Minibinder substitutions against a Pseudonocardiaceae acyl-CoA thioesterase

The binder covers the exposed edge of a β-strand on the target, an acyl-CoA thioesterase from Pseudonocardiaceae, together with a neighbouring helix and nearby loops. All structures and outcomes here come from computation, not from experiment.

Target sequence: MSHTLTHRVPFADTDASGRIHWSSVFRWVELAEHELLRAAGVVDVGPFPRRAAEVSYLRGLAAGDEVEIRLDVVRTGRTSVTYGWQVTRDGEVCVEGGHTVVHVDGDGRPAPWPVPAAVSPGR

Starting binder, 67 residues: MEKLKLTEEQGKELIKKYVTYGDPEKAKFIFEKYFDDEGNLKVKIEAYNVFFNFSDEFFDEIDKLLS

Predicted structure:
Amino acid sequence: MSHTLTHRVPFADTDASGRIHWSSVFRWVELAEHELLRAAGVVDVGPFPRRAAEVSYLRGLAAGDEVEIRLDVVRTGRTSVTYGWQVTRDGEVCVEGGHTVVHVDGDGRPAPWPVPAAVSPGR
Amino acid sequence: MEKLKLTEEQGKELIKKYVTYGDPEKAKFIFEKYFDDEGNLKVKIEAYNVFFNFSDEFFDEIDKLLS
């Protein structure tokens, strides 16, 4: 299961060094996550709470760079999904990482994922 | 290799302010930011018994605590 989003790095996502702020990729990846979920038939589901992330920053990105964000489902649990992702520029990986999302009920307790086991590319 | 890490007290402050769901009395939050042996920046986030939204405000607060 995967989704690819094309993105141009805006000036707002950079700091005084001229490179992206470390946190900017989380916003881009969340957009790709929402697109993947929509394509899988999840409608009107906002962001799920996050439990974990790991990120490696391998090459600098600057305003105006065009990147592709590839998001993959690497693990599906009963109440959680772990995504892996890469941000590439001209075929070179610039940032890579992953994060874990938990579905919660109205009381904030982990609850069964609303798209059971089927966060998959095909039906 | 420099590792920037939230103290236990700083983690408790983030939980109090930004927790979305979970049990704050049993909660633990870990944030680490460091350069590996090849000079690549790494970020690690782990939450126990709590969950967060990864918002700009949340990340800005982490930066302030680490500065």

In the starting model, the binder's second strand pairs with the target's edge strand. Backbone hydrogen bonds join binder Leu41, Val43, Ile45 and Ala47 to target Tyr57, Val55, Ala53 and Arg51, respectively. The binder loop that follows lies around target Pro49 and Arg50, and the binder's second helix meets target Trp22, Ser23, Phe26 and Arg27. Each mutant carries one substitution in the binder and is compared with the running best, initially the starting design.

Mutant 1. The K33Y variant is predicted to bind about as well as the running best. Lys33, on the binder's first strand, packs against target Trp22, and tyrosine does the same. Either a lysine's methylene chain or an aromatic ring can lie against an indole, which may explain the even exchange. Elsewhere, binder Tyr21 shifts from target Pro49 and Val104 toward Arg109 and Pro110. The substitution is not kept.

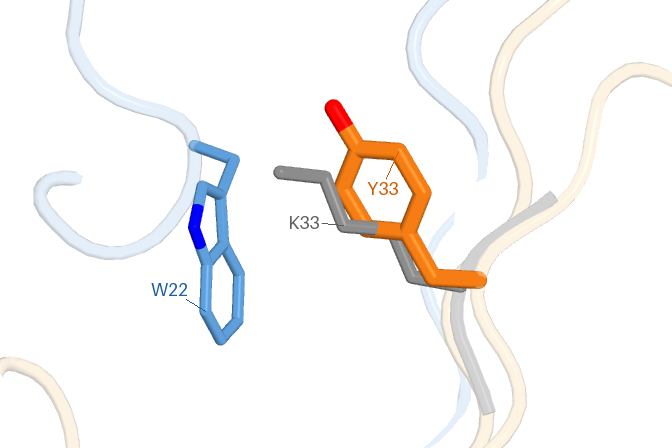
K33Y beside target Trp22, with the old side chain in gray, the new one in orange and the target in blue. These views use one predicted model apiece and draw its polar contacts as dashes; the text goes by what most predictions agree on, which may be fewer bonds.

Mutant 2. L41F leaves the modelled binder no more or less sticky. Leu41, on the pairing strand, makes a backbone hydrogen bond to target Tyr57 and rests against that residue. Phenylalanine preserves both interactions and also reaches target Trp22. There appears to be room for a larger hydrophobic group, but the added contact brings no clear benefit, and Leu41 stays.

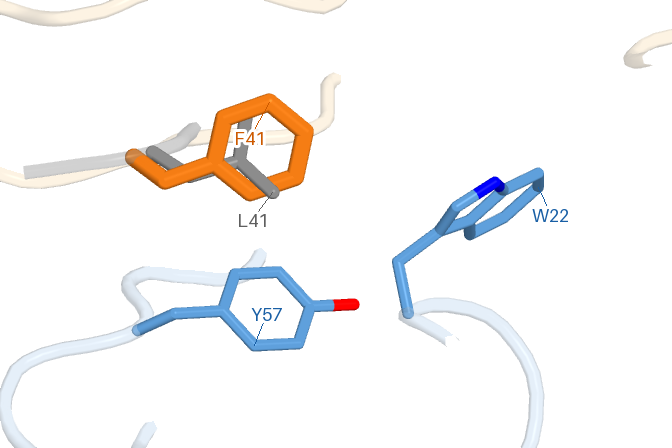
L41F with target Trp22 and Tyr57.

Mutant 3. With F52W, predicted binding worsens sharply. Phe52, in the binder loop after the pairing strand, hydrogen-bonds through its backbone to target Arg50. The tryptophan mutant has no reliable docked structure, so its contacts are unknown. The larger indole may not fit the loop conformation that presents this backbone to the target.

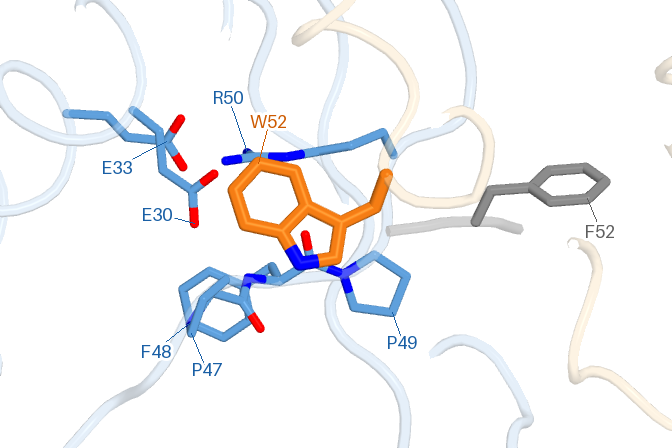
F52W laid onto the running best's pose, near target residues including Phe48, Pro49 and Arg50.

Mutant 4. Predicted binding under F52D is severely impaired. Aspartate could in principle make the same backbone bond to target Arg50, yet the model cannot place the binder with confidence. Since a larger aromatic and a small acid both fare badly, the size and hydrophobicity of Phe52 probably matter, perhaps for shaping the loop.

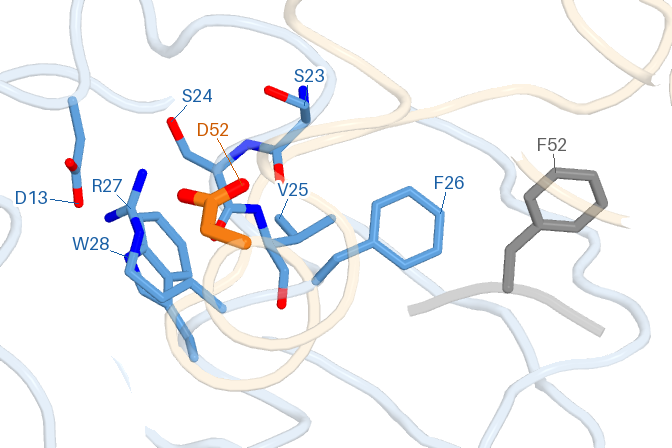
F52D laid onto the running best's pose, with target residues including Ser23, Phe26 and Arg27.

Mutant 5. The F31N variant is expected to bind far worse. Phe31, on the binder's first strand, is one of several side chains gathered around target Trp22. With asparagine, no dependable complex emerges. A short polar amide is a poor replacement for a ring against an indole, and it may also weaken the binder's own packing.

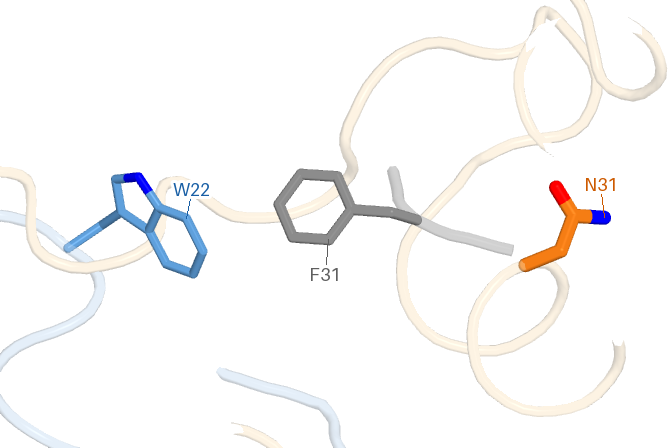
F31N overlaid on the running best's pose, beside target Trp22.

Mutant 6. F51Q makes little difference to the binder's predicted stickiness. Phe51, in the binder loop, touches target Pro49, Arg51, Val102 and Pro110, whereas glutamine keeps only Pro49 and Val102. Binder Tyr21 leaves target Pro49, Val104 and Gly108 for Arg109 and Pro110, and binder Ile45 picks up target Phe26. The ring therefore seems dispensable, possibly because other contacts compensate. The running best is unchanged.

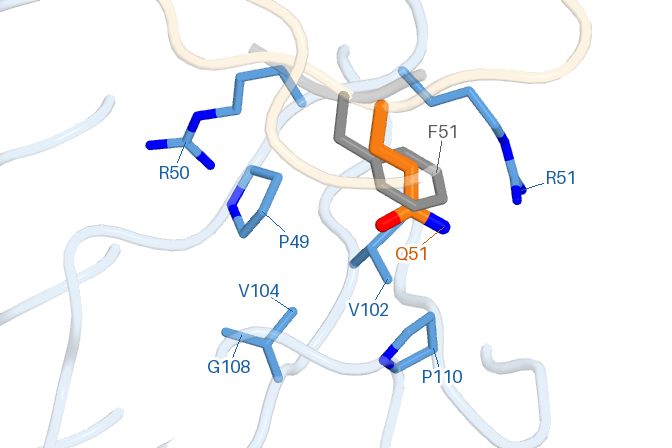
F51Q with target residues including Pro49, Arg51, Val102 and Pro110.

Mutant 7. With A47D, computed binding falls steeply. Ala47, on the pairing strand, makes a backbone hydrogen bond to target Arg51 and packs against it. An acid beside an arginine might suggest a salt bridge, but this mutant has no convincing bound arrangement. The site may be too tight for more than a methyl group, and aspartate is also a poor strand former.

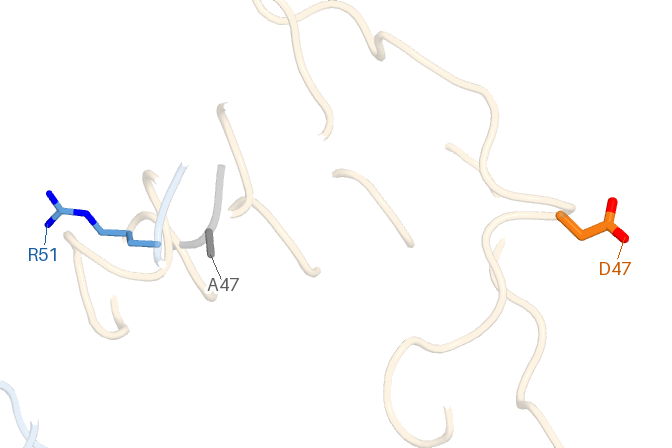
A47D laid onto the running best's pose, beside target Arg51.

Mutant 8. Binding under A47E is predicted to be heavily impaired. Glutamate has more reach toward target Arg51 than aspartate and is more comfortable in a strand, yet the docking is again uncertain. This points toward bulk or charge interfering with the close backbone approach that alanine allows.

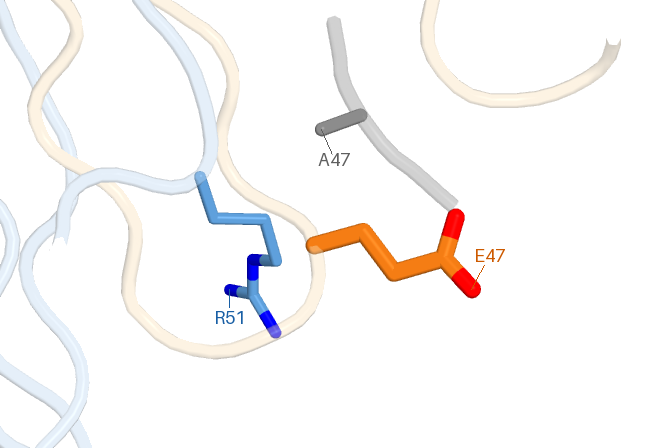
A47E overlaid on the running best's pose, beside target Arg51.

Mutant 9. For V43M, the model predicts a much poorer interface. Binder Val43 hydrogen-bonds through its backbone to target Val55, while its side chain packs against Trp22 and Tyr57. Methionine yields no trustworthy pose despite being hydrophobic. Valine's compact, β-branched shape favors a strand and probably fits against these aromatics better than a long flexible chain does.

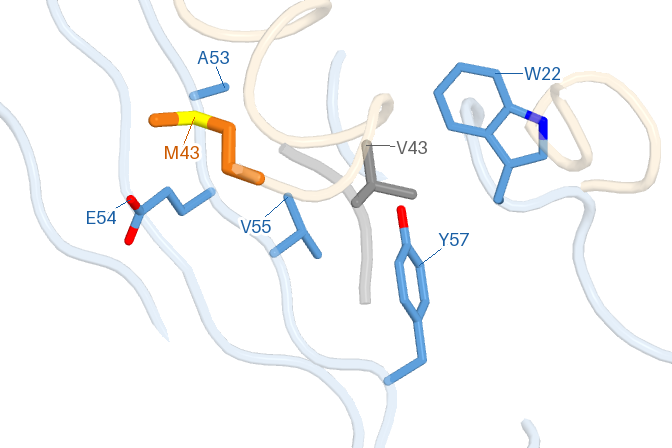
V43M laid onto the running best's pose, with target residues including Trp22, Val55 and Tyr57.

Mutant 10. F54L leaves predicted stickiness about where it is. Phe54, in the binder loop, lies against target Phe26, Arg50 and Ala53, and leucine retains the first two. Binder Phe52 gains packing with target Arg50 and Arg51, while binder Ala47 and Asp63 lose packing with target Arg51 and Trp22, respectively. A smaller hydrophobic group appears sufficient here, but Phe54 is retained.

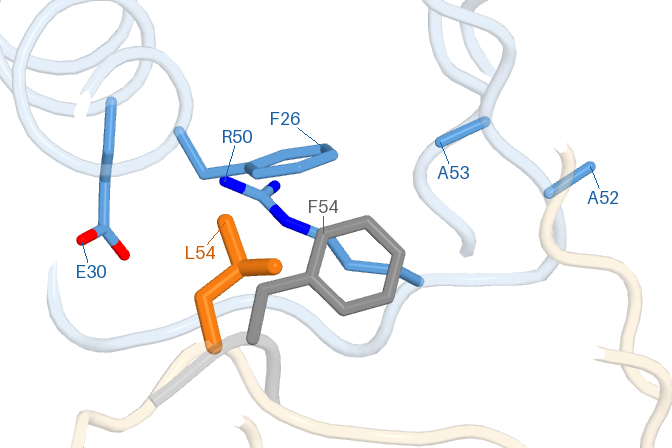
F54L with target residues including Phe26, Arg50 and Ala53.

Mutant 11. With N53K, modelled binding deteriorates greatly. Asn53, in the same binder loop, only grazes target Phe48 and Pro49, yet the lysine mutant cannot be docked reliably. Those faint contacts do not explain the result. Asparagine may support a turn that lysine cannot, or the added positive charge may be unwelcome near the target's arginines.

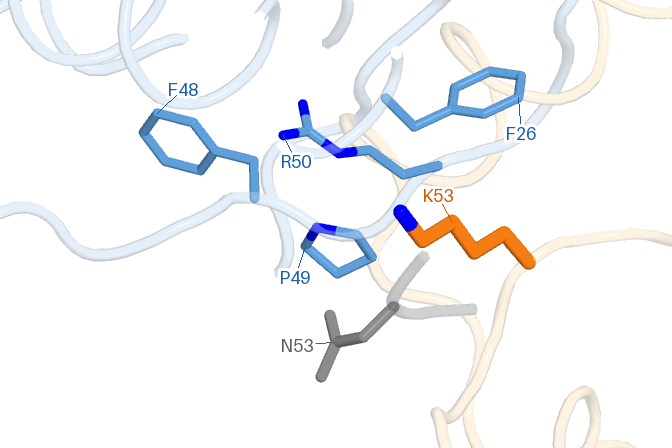
N53K laid onto the running best's pose, with target Phe26, Phe48, Pro49 and Arg50.

Mutant 12. Under V43N, predicted binding is badly impaired. Asparagine is close to valine in size, but it brings a polar amide to a site against target Trp22 and Tyr57, and no well-defined complex results. Together with V43M, this suggests that the position needs both a nonpolar surface and a compact, strand-favoring shape.

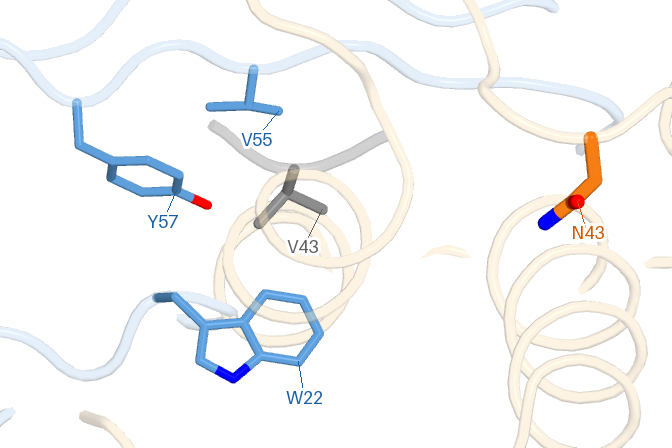
V43N overlaid on the running best's pose, with target Trp22, Val55 and Tyr57.

Mutant 13. The F51V variant is predicted to bind better. Valine keeps phenylalanine's contacts with target Pro49, Arg51 and Val102, giving up only Pro110. Binder Tyr21 moves onto target Arg109 and Pro110, and binder Ile45 gains target Phe26. The same shifts accompany F51Q without a benefit, so they cannot be the whole explanation. Valine plausibly suits this largely nonpolar patch by being less bulky than phenylalanine and more hydrophobic than glutamine. F51V becomes the running best.

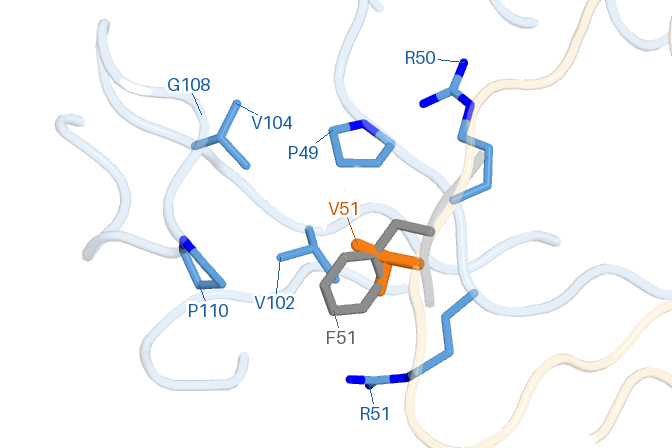
F51V with target residues including Pro49, Arg51, Val102 and Pro110.

Mutant 14. Y21R renders the modelled binder less sticky. In the running best, Tyr21 sits in a binder loop and packs against target Arg109 and Pro110. Arginine keeps Pro110 and hydrogen-bonds to the backbone of target Gly108, but loses Arg109, perhaps through charge repulsion. Other contacts shuffle, with binder Val51 losing target Val102 and binder Ile45 trading target Phe26 for Ala53. The new hydrogen bond apparently does not make up for the lost packing, and Tyr21 stays.

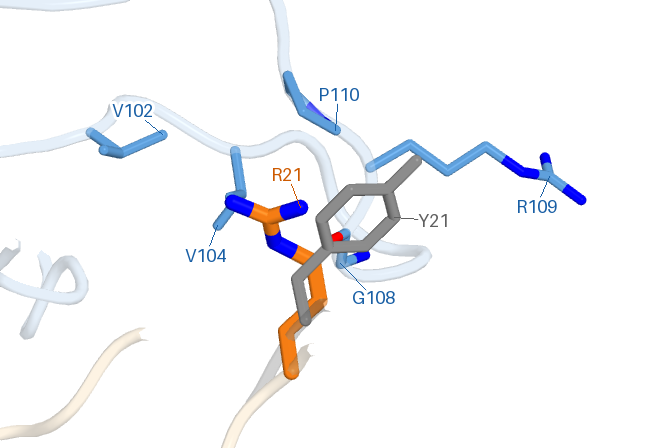
Y21R with target residues including Gly108, Arg109 and Pro110.

Mutant 15. With E46D, predicted binding worsens drastically. Glu46, on the pairing strand, makes only marginal contact with target Arg51 and Ala52. Aspartate keeps the charge and is just one methylene shorter, yet the binder's placement becomes uncertain. The contacts offer little explanation, although aspartate's low strand propensity could unsettle the pairing on either side.

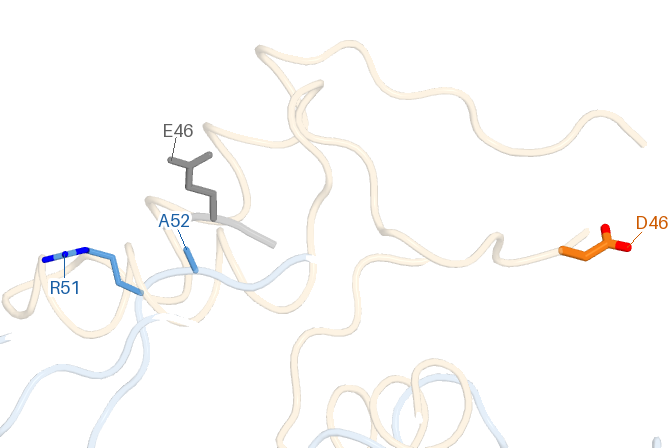
E46D laid onto the running best's pose, with target Arg51 and Ala52.

Mutant 16. Computed binding under K33M is impaired. Methionine packs against target Trp22 just as lysine does, and nothing else changes, so the contacts do not account for the decline. Tyrosine is tolerated here in the starting design. One possibility is that the site prefers a side chain with a polar tip, which lysine and tyrosine share and methionine lacks. Lys33 stays.

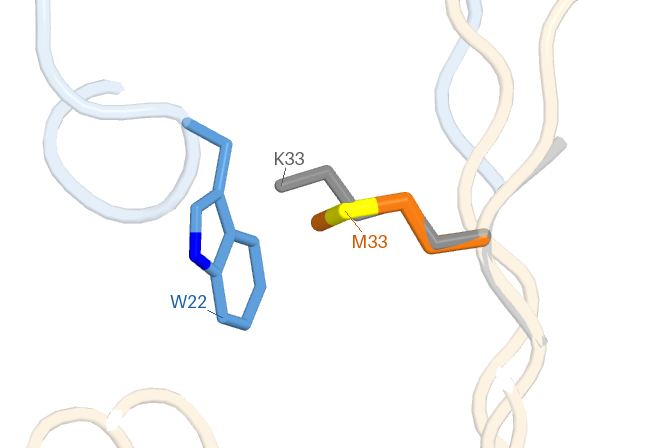
K33M beside target Trp22.

Mutant 17. The A47Q variant is expected to bind much more weakly. In the running best, Ala47 still makes its backbone hydrogen bond to target Arg51, whereas glutamine gives no credible binding mode. A neutral side chain fares as poorly as the two acids, so negative charge alone is an unlikely cause. All three are larger and more polar than alanine, and crowding is the simplest reading.

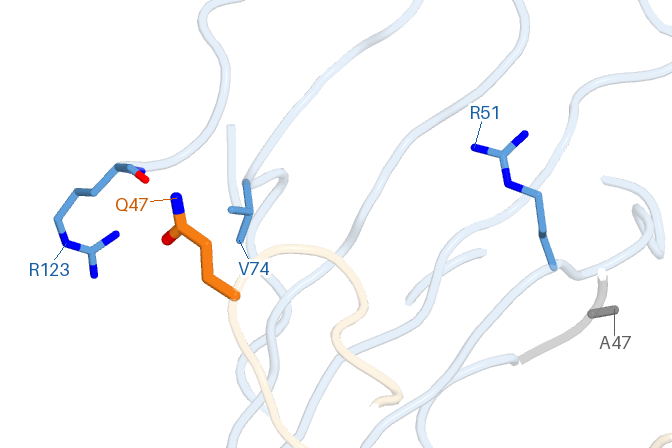
A47Q laid onto the running best's pose, with target Arg51, Val74 and Arg123.

Mutant 18. F54R makes the binder far less sticky in the prediction. Phe54 packs against target Phe26, Arg50 and Ala53, and with arginine the model no longer settles on a pose. The substitution would put a positive charge against nonpolar surface and close to target Arg50. Given that leucine is tolerated, the requirement seems to be hydrophobicity more than aromaticity.

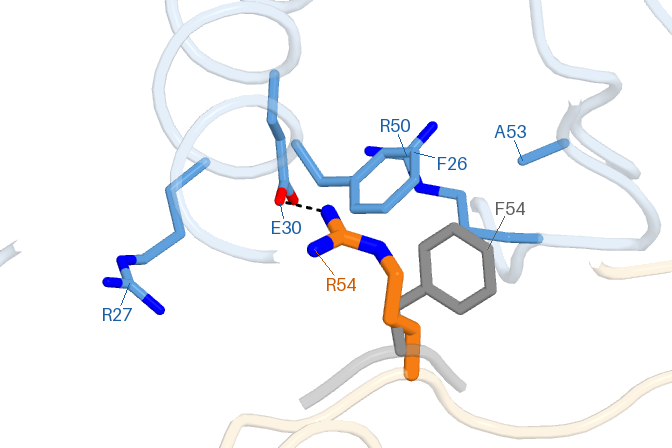
F54R with target residues including Phe26, Arg50 and Ala53.

Mutant 19. With F35L, predicted binding improves. Position 35 lies on the binder's first strand, and neither phenylalanine nor leucine makes a persistent contact with the target. The gain is therefore presumably indirect. Leucine may let the binder pack in a way that better presents nearby Phe31 and Lys33, though the contacts do not establish this. F35L is carried forward.

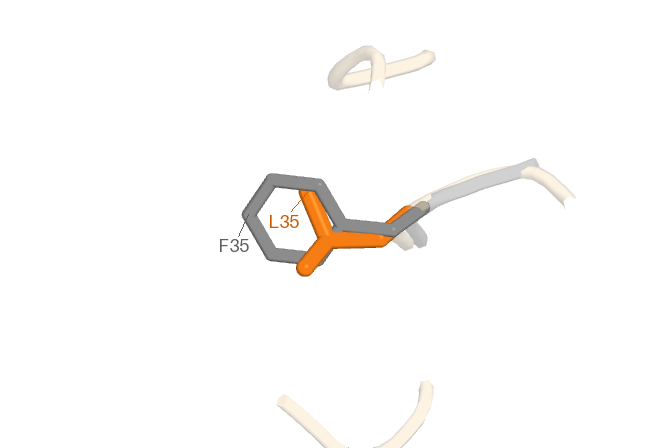
F35L in close-up, with no target residue near enough to be drawn.

The best design overall is F51V/F35L. Its interface is modelled with confidence, and it is predicted to bind far better than the starting design.

Final binder: MEKLKLTEEQGKELIKKYVTYGDPEKAKFIFEKYLDDEGNLKVKIEAYNVVFNFSDEFFDEIDKLLS

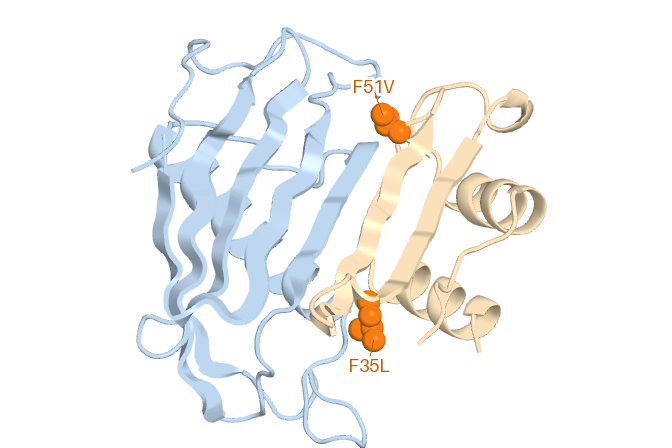
The whole final complex, with the target in pale blue, the binder in pale orange and the substituted side chains of F51V/F35L as orange spheres.

For this target, the predictions favor a binder that pairs a strand with the exposed edge from Arg51 to Tyr57. Binder positions 41, 43, 45 and 47 supply the backbone hydrogen bonds, and Phe52 extends them to target Arg50. Position 41 accepts leucine or phenylalanine, but position 43 favors compact, branched valine and position 47 favors small alanine. Longer or polar replacements at 43 and 47 are best avoided, even where a salt bridge looks available, as is aspartate in place of Glu46.

Beside the strand, the predictions favor nonpolar cover for the target's aromatics. In the final model, binder Phe31, Lys33, Val43, Phe59 and Ile62 surround target Trp22, and binder Ile45, Phe54 and Phe59 meet target Phe26. Position 31 favors its ring over a small amide, position 33 lysine or tyrosine over methionine, and position 54 phenylalanine or leucine over arginine. Binder Asp56 adds a salt bridge to target Arg27 and Asp63 a hydrogen bond to target Trp22, though neither is tested by substitution.

At the loop end, the predictions favor a small hydrophobic residue at binder position 51 against target Pro49 and Val102, and tyrosine at 21 against target Arg109 and Pro110. They disfavor added positive charge at 21, 53 and 54, near this arginine-rich surface. Residues with little side-chain contact also deserve care: Phe52 and Asn53 are best kept, and leucine is favored at 35 even though it has no steady contact with the target.